Mutations in an antibody Fv against a bacterial cold-shock protein

The target is a bacterial cold-shock protein with the sequence: MATGTVKFFNDQKGFGFIKPEDGSNDVFVHRSNIETADQTLFDNQRVEFELGEGRKGPEAKNVRPL

The starting antibody Fv, numbered sequentially along each chain, is: VH: EVKLVESGGGLVKPGGSLKLSCAASGFTFSDYNMSWVRQTPEKRLEWVATINYDGSKIYSLDSVKGRFTFFRDNARNTLYLQMSSLRSEDTAMYFCSRKDPGIGLAYWGQGTLVTVSS VL: DVLMTQTPLSLPVGLGDQASISCRSSQSLSASEGNYRLEWYLQKPGQSPKLLIYKGSNRASGVPDRFSGSGSGTDFTLKISRVEAEDLGVYYCFQTLRRLATFGGGTKLEIK

Modelled complex:
């Protein structure tokens, strides 16, 4: 369970990056891991997430707005 | 151009089952998340579920979990809702809608009526 | 769950009048500063709902500029500057920020 701020999210391509609050490296997020009815995120949105592994490296899982 | 047509509604007794379909045309169906929204006889709108573009993630009302199954067939441009264990409170006009990213529910079908009555 | 409360439930107006419809949410709908996950829909008699406003204030494609949305946080307003006969129907607010999306109870705009 980590928290962070959405750096950006590209609605068309369905992905973005989260800047973790603890100062660690930015984390990739795909829309399939966004737990909202809208399945999207917005720049500067505060979120909680689980750090996991995706095919291309670290990936945010179970992303929820705060 | 964008067209959504729901079908499969009808009259069923409590505990019964129905399968709703939503035929899509005029856009690349597999690019879009789709939603089911229902309208009760009292004219209240309720969001029921959203299924993502490839069908791998589904978010739905807690009250329908375990009773409603949501899926899509992208090869046939069709969205499905399999309902079971139907209750009187499931009586509604059921709409499918296309979610436009960053915008909302921009396109709706005409709806299909489900009536659950003894 | 986010409770969405619309007022009034019924709004009788004369053609050409201004109309104002309120939507209050039990939780903030701010995704980030200036970015609100609040939409307005109109359902005309015998029709499906149609998107009017998204992100609190942005008009959807084809929506006349007499419709305007405003507000922030938990309080949102839809205004119609000069009501026309084609504007009659039921207006719903809708939020998608949280896990479960929710509609307001609706406001019926009708002729005096």
């Amino acid at each position: 369970m980590a928290t962070g701020t959405v750096k950006f999210f590209n609605d068309q391509k369905g992905f973005g990056f989260i800047k973790p609050e603890d100062g660690s490296n930015d984390v990739f997020v795909h829309r399939s891991n966004i737990e909202t009815a809208d399945q999207t995120l917005f720049d500067n949105q505060r979120v909680e997430f689980e750090l996991g592994e995706g095919r291309k490296g670290p990936e945010a899982k179970n992303v929820r707005p705060l | 151009e964008v067209k959504l047509v729901e079908s499969g509604g009808g009259l069923v007794k409590p505990g019964g089952s129905l399968k709703l379909s939503c035929a899509a045309s005029g856009f690349t169906f597999s690019d879009y998340n789709m939603s089911w929204v229902r309208q009760t006889p009292e004219k209240r709108l309720e969001w029921v579920a959203t299924i993502n573009y490839d069908g791998s993630k589904i978010y739905s009302l807690d009250s329908v979990k375990g009773r409603f199954t949501f899926f899509r067939d992208n090869a046939r441009n069709t969205l499905y809702l399999q309902m079971s264990s139907l209750r009187s409170e499931d009586t509604a006009m059921y709409f499918c809608s296309r979610k436009d990213p960053g915008i909302g529910l921009a396109y709706w079908g005409q709806g299909t009526l489900v009536t659950v009555s003894s | 769950d986010v409770l969405m409360t619309q007022t009034p439930l019924s709004l009788p107006v004369g053609l050409g009048d201004q109309a104002s419809i309120s939507c209050r949410s039990s939780q903030s709908l701010s995704a980030s500063e200036g970015n609100y996950r609040l939409e307005w829909y109109l359902q005309k008699p015998g029709q499906s709902p149609k998107l009017l406003i998204y992100k609190g204030s942005n008009r959807a494609s084809g929506v006349p500029d007499r419709f305007s949305g405003s507000g922030s946080g938990t309080d949102f307003t839809l205004k119609i500057s000069r009501v026309e006969a084609e504007d009659l129907g039921v207006y719903y607010c809708f939020q998608t920020l949280r896990r479960l999306a929710t509609f307001g109870g609706g406001t019926k705009l009708e002729i005096k």

All structures here are predicted, and every outcome is computed from their interfaces rather than measured.

In step 1, heavy D31N/light T96H ranks lower than the starting design, which serves as the reference. The mutations remove a negative charge from CDR-H1 and put an imidazole ring into CDR-L3. Neither design is placed reliably on the target, so no contact can account for the difference.

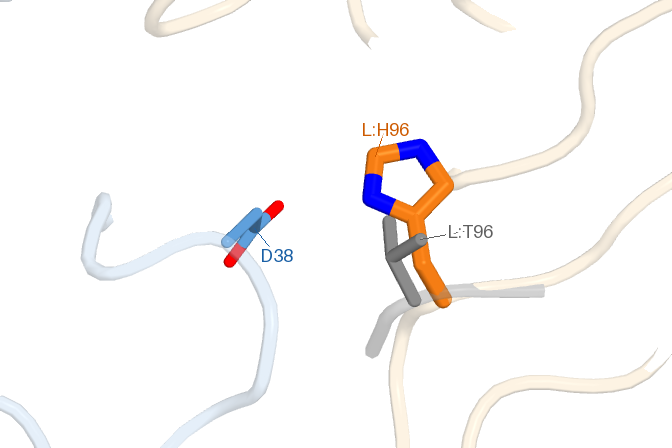
Light T96H is shown with target Asp38, with the old side chain in gray, the new one in orange and the target in blue. The close-ups each come from a single predicted structure, whose polar contacts are dashed; the discussion ignores those that don't recur across predictions.

Step 2, heavy Y53T/light R37L, leaves predicted affinity about the same. CDR-H2 trades an aromatic ring for a small hydroxyl side chain, and CDR-L1 trades a positive charge for a hydrocarbon. With the binding mode still unsettled, the tie says little about either position, and the reference stays.

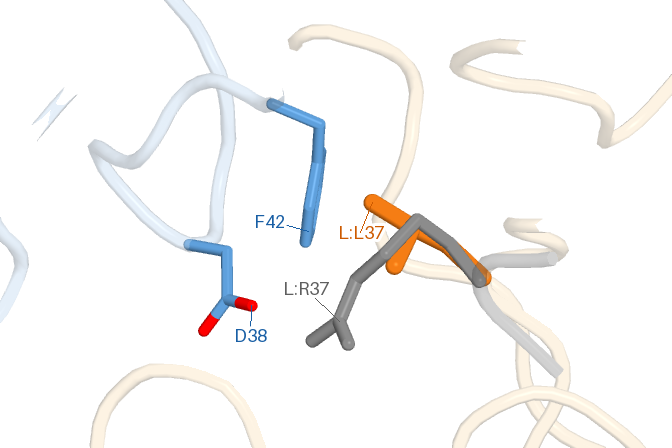
Light R37L is shown with target Asp38 and Phe42.

With light T96S/L97N in step 3, predicted affinity decreases. Both mutations take nonpolar surface away from CDR-L3, but the modelled complexes are too uncertain to show whether that is the cause.

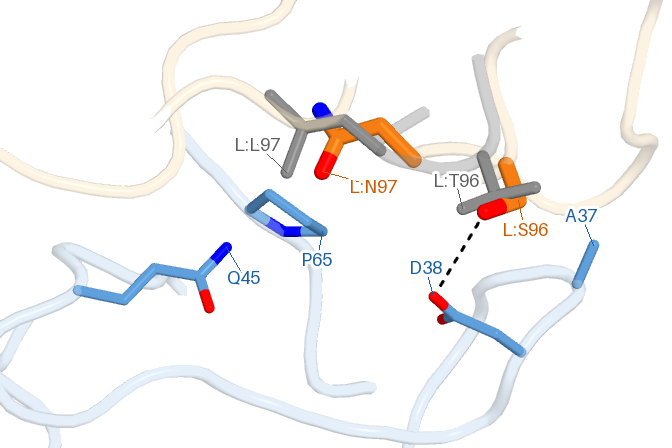
Light T96S/L97N appears with target Ala37, Asp38, Gln45 and Pro65.

Step 4 makes heavy D31L alone, and the design ranks lower. Both replacements of heavy Asp31 have now accompanied a decline, which may indicate a preference for the acid, although there is no dependable geometry to support the idea.

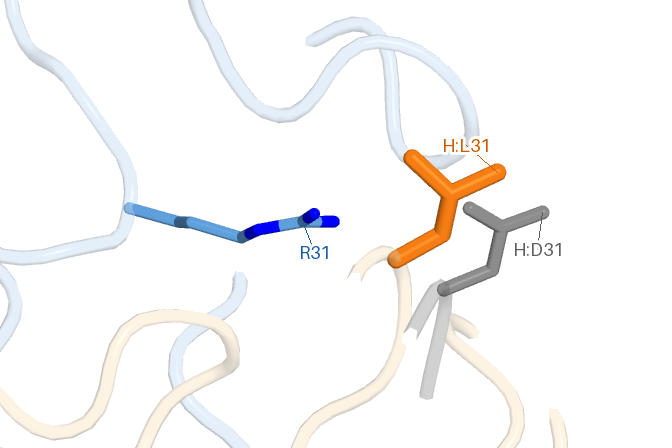
Heavy D31L is shown with target Arg31.

Light S32R/N35Y, in step 5, decreases predicted affinity. Small polar residues of CDR-L1 give way to a long cation and an aromatic ring. The Fv again finds no definite orientation, and the effects of the two mutations cannot be separated.

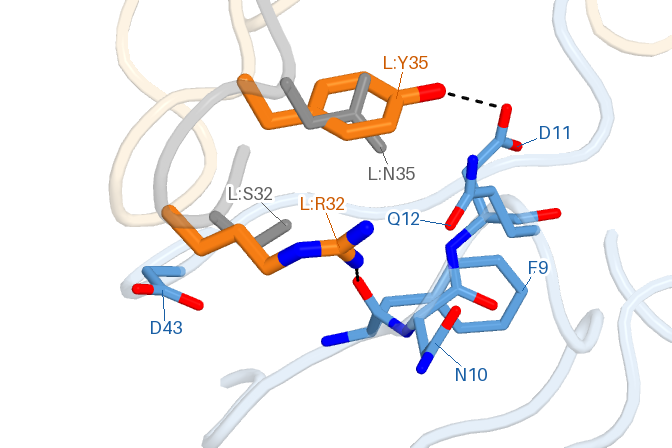
Light S32R/N35Y is shown with target Phe9, Asn10, Asp11, Gln12 and Asp43, with the old binder laid onto the new pose.

In step 6, heavy Y53L/light A31T ranks below the reference. The heavy mutation removes a ring and its hydroxyl, while the light one adds a branched polar side chain. Docking remains too doubtful to explain the loss, and the starting design is retained.

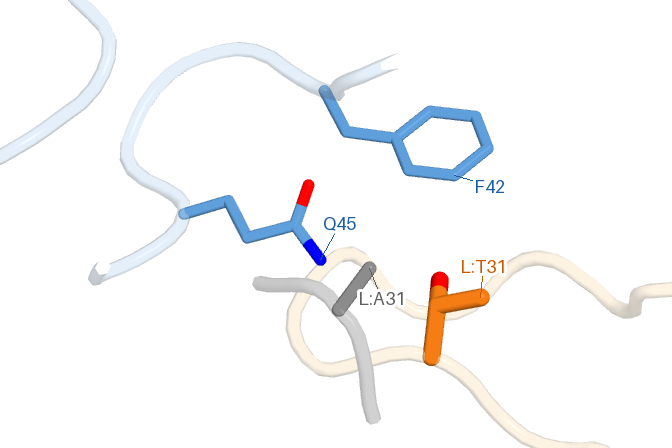
Light A31T appears with target Phe42 and Gln45.

Step 7 introduces heavy G104A/light R99V, and predicted affinity increases greatly. The Fv now takes a well-defined position. Heavy Ala104 in CDR-H3 rests against target Ala37, and light Val99 in CDR-L3 grazes target Glu35, Thr36 and Ala37. Alanine adds a methyl group and restricts the backbone more than glycine does, while valine may fit beside this target loop more easily than arginine. Either could contribute, and both are carried into the new reference.

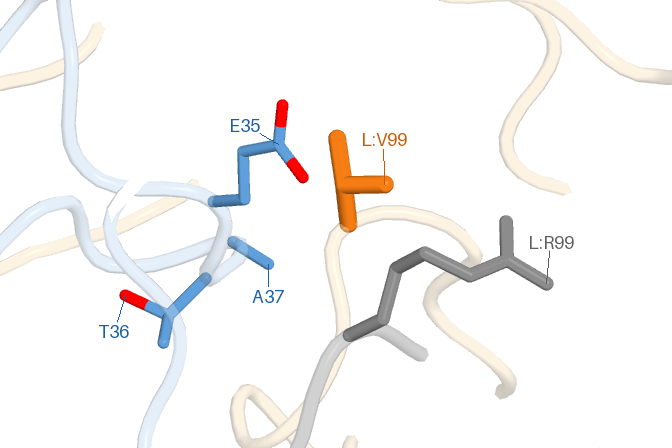
Light R99V is shown with target Glu35, Thr36 and Ala37.

Light E39Q, the mutation of step 8, ranks far lower. Light Glu39 makes only marginal contact with target Asp38, and the glutamine has no lasting contact at all. Heavy Gly102 gains a main-chain hydrogen bond with target Asp38, but heavy Ala104 leaves target Ala37. Neutralizing an acid near another acid would ordinarily be expected to help, so the contacts do not explain a loss this large. The glutamate may support the arrangement of the binder's own loops.

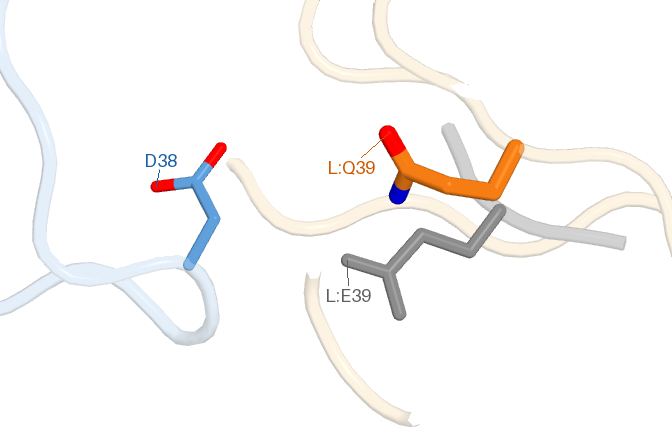
Light E39Q is shown with target Asp38.

In step 9, light R37T decreases predicted affinity. Light Arg37 lies against target Thr36 and Phe42, forms a salt bridge with Asp38, and hydrogen-bonds to Gln45 and the backbone of Thr40. Threonine keeps only the Phe42 contact. Heavy Ala104 and light Thr96 also lose their hold on target Ala37, and gains elsewhere, including a salt bridge from heavy Lys99 to target Asp38, do not compensate. Threonine is probably too short to span this site.

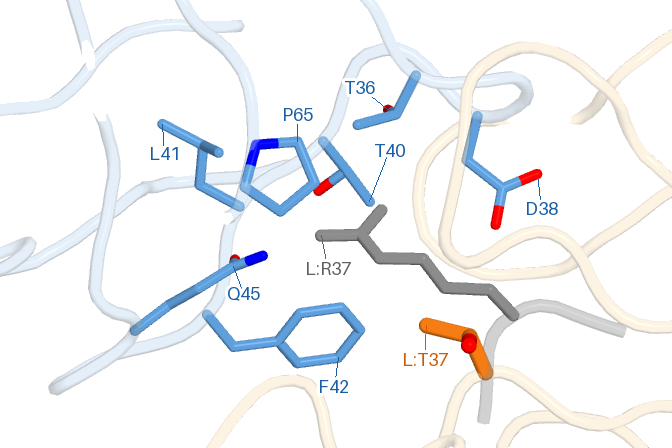
Light R37T appears with target residues including Thr36, Asp38, Thr40, Phe42 and Gln45.

Step 10 combines heavy K57S/light L97I, and predicted affinity decreases sharply. In the reference, heavy Lys57 hydrogen-bonds to target Asn33, and light Leu97 brushes target Glu35, Thr36 and Pro65. The variant can no longer be placed with confidence. Serine lacks the reach of lysine, and isoleucine branches closer to the backbone than leucine, so either might unsettle the complex.

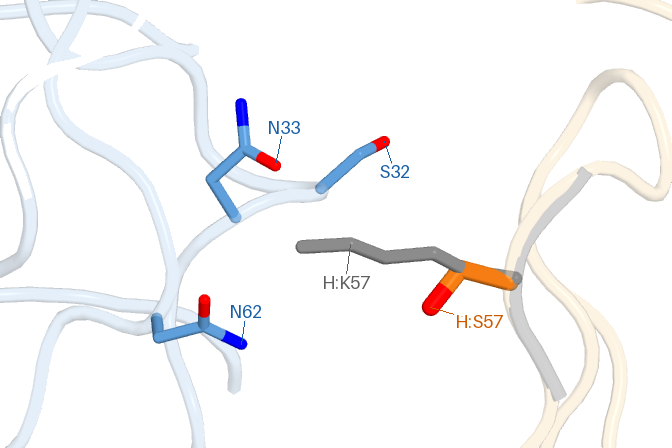
Heavy K57S is shown with target Ser32, Asn33 and Asn62, with the variant laid onto the earlier design's pose.

With light A31W in step 11, the design ranks far lower. The methyl group of light Ala31 sits against target Phe42, whereas with tryptophan the defined binding mode disappears. A likely reading is that the large indole cannot fit where CDR-L1 closely approaches the target.

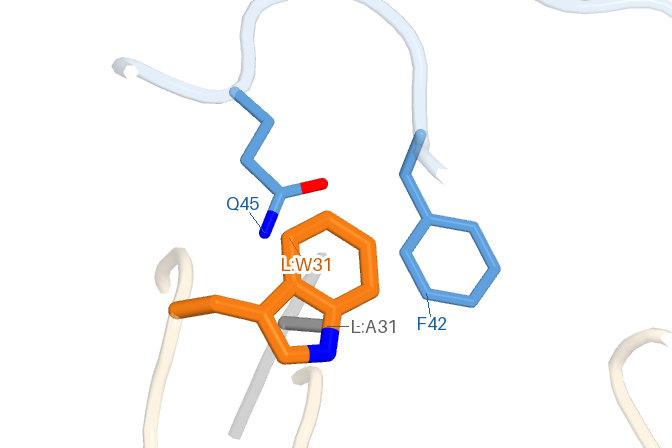
Light A31W is shown with target Phe42 and Gln45.

Step 12, heavy Y59M/light K55S, brings a large decrease in predicted affinity. Methionine preserves the contact of heavy Tyr59 with target Glu35, but serine loses both the salt bridge of light Lys55 to target Asp11 and its packing against Phe42. The Fv shifts: heavy Trp47 and Thr50 meet target Ala37 in place of heavy Lys99 and Ala104, and heavy Lys57 releases target Asn33. The direct losses point toward the light mutation, but it is not tested alone.

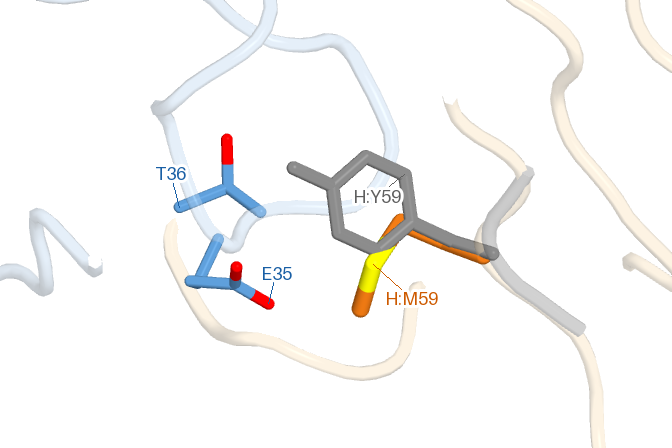
Heavy Y59M appears with target Glu35 and Thr36, with the old binder laid onto the new pose.

In step 13, light N35L/L97K ranks lower. Leucine meets target Phe42 as the asparagine does, and lysine keeps the faint contacts of light Leu97 while adding another with target Leu66. More changes in the heavy chain, where Trp47 and Thr50 again replace Lys99 and Ala104 at target Ala37, and Lys57 loses its bond to target Asn33. This rearrangement may matter more than the local contacts. The reference remains the design from step 7.

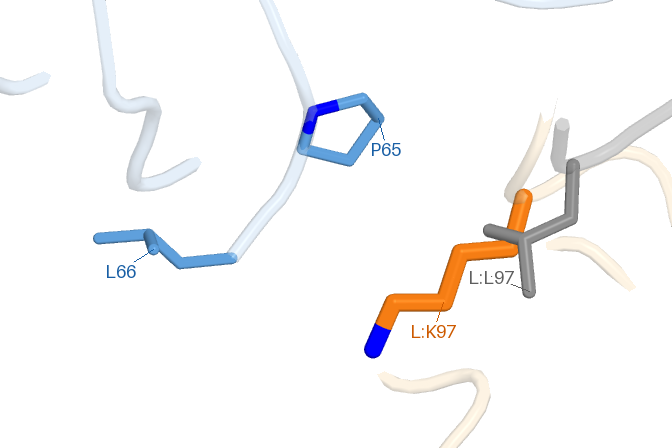
Light L97K is shown with target Pro65 and Leu66.

Step 14 makes heavy G102Y/light N58K, and predicted affinity increases. Heavy Gly102 only skims target Asp11, Asp38 and Thr40. The tyrosine packs against Asp11, Thr40 and Phe42, bonds through its own backbone to Thr40, and hydrogen-bonds to the backbone of Leu41. Elsewhere, heavy Tyr53 gains contact with target His30 and heavy Ala104 with target Asp38, while light Lys55 loses its salt bridge and light Thr96 its contacts with Asp38. Light position 58 has no persistent target contact in either form. A ring filling vacant space is thus the plausible explanation, although an indirect effect of the lysine is not excluded. Both mutations enter the reference.

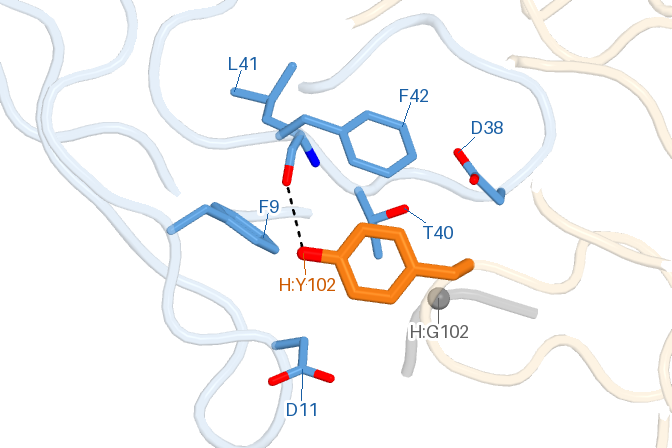
Heavy G102Y is shown with target Phe9, Asp11, Asp38, Thr40, Leu41 and Phe42.

Light R37Y, in step 15, ranks higher and becomes the reference. Like arginine, tyrosine lies against target Thr36, Phe42 and Pro65 and hydrogen-bonds to Gln45 and the Thr40 backbone, and it adds packing against Gln45. The arginine's salt bridge is gone, but heavy Lys99 now pairs with target Asp38 and Asp11. Some hydrogen bonds are lost, including those from heavy Asn52 to target Gln39 and from heavy Tyr102 to target Thr40. Set beside the threonine result, this suggests that light position 37 needs reach and a hydrogen-bonding tip more than charge, at least when another cation can serve Asp38.

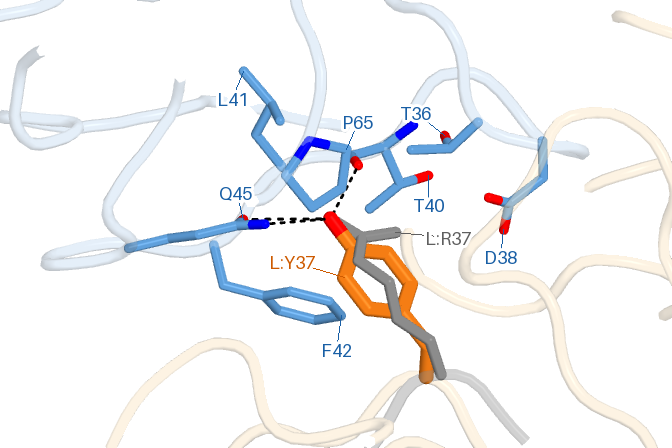
Light R37Y appears with target residues including Thr36, Asp38, Thr40, Phe42, Gln45 and Pro65.

In step 16, heavy K99R/Y102L decreases predicted affinity greatly. Arginine still touches target Asp38, but lacks the lysine's salt bridges to Asp11 and Asp38 and its hydrogen bond to Thr40. Leucine retains packing against target Asp11, losing the tyrosine's hydrogen bonds with Phe9 and Asp11 and its packing against Thr40 and Phe42. Heavy Asp31 and Tyr53 also lose contacts with target Arg31. The broader guanidinium may fit poorly between the acids, and leucine has neither ring nor hydroxyl, but their shares of the loss are unknown. Neither mutation is kept.

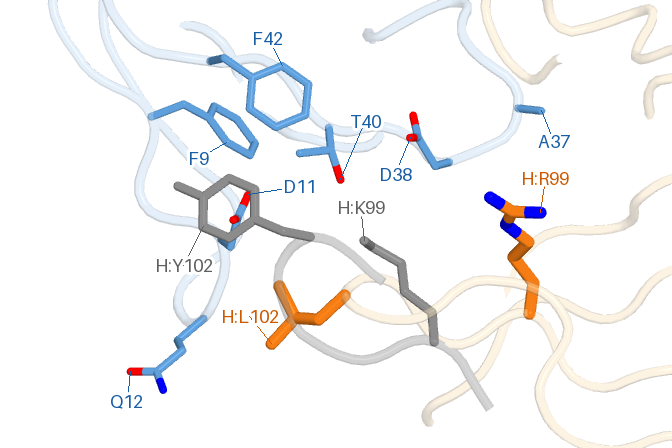
Heavy K99R/Y102L is shown with target residues including Phe9, Asp11, Asp38, Thr40 and Phe42.

The best design overall is that of step 15, which carries heavy G102Y/G104A and light R37Y/N58K/R99V. It ranks far higher than the start and has a confidently predicted interface. Its sequence is: VH: EVKLVESGGGLVKPGGSLKLSCAASGFTFSDYNMSWVRQTPEKRLEWVATINYDGSKIYSLDSVKGRFTFFRDNARNTLYLQMSSLRSEDTAMYFCSRKDPYIALAYWGQGTLVTVSS VL: DVLMTQTPLSLPVGLGDQASISCRSSQSLSASEGNYYLEWYLQKPGQSPKLLIYKGSKRASGVPDRFSGSGSGTDFTLKISRVEAEDLGVYYCFQTLRVLATFGGGTKLEIK

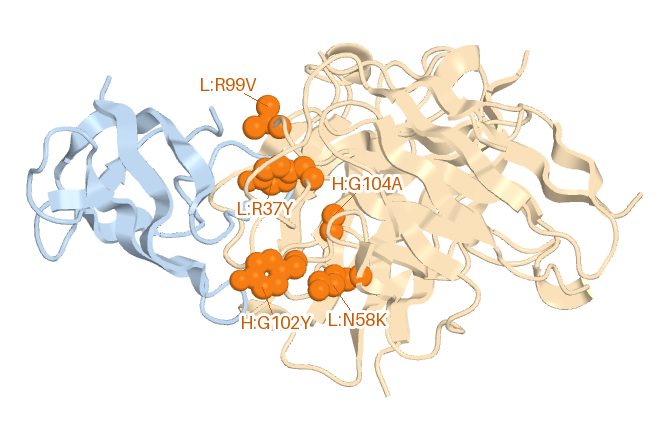
The whole final complex shows the target in pale blue and the binder in pale orange, with side chains that differ from the start as orange spheres.

The predictions favor a binder that surrounds the target loop from Glu35 to Phe42 and reaches across to Asp11. Tyrosines at heavy 102 and light 37 suit this surface, packing against target Phe42 while hydrogen-bonding to the target backbone. Light Ala31, Asn35 and Lys55 complete the setting for Phe42, and a lysine at heavy 99 pairs with target Asp11 and Asp38. Compact nonpolar residues at heavy 104 and light 99, favored as a pair, lie along the stretch from target Glu35 to Asp38, where the backbones of light Thr96 and Arg98 bond to that of Ala37. At the edge, heavy Asp31, Tyr53 and Lys57 engage target His30 to Ser32.

The predictions disfavor great bulk at light 31, a short side chain at light 37, and glutamine in place of light Glu39, despite the nearby target acid. They also advise caution with seemingly conservative exchanges, since heavy K99R and light L97I each belong to a pair that ranks far lower. Added size is best supported where the modelled interface leaves room for a ring and offers its hydroxyl a partner.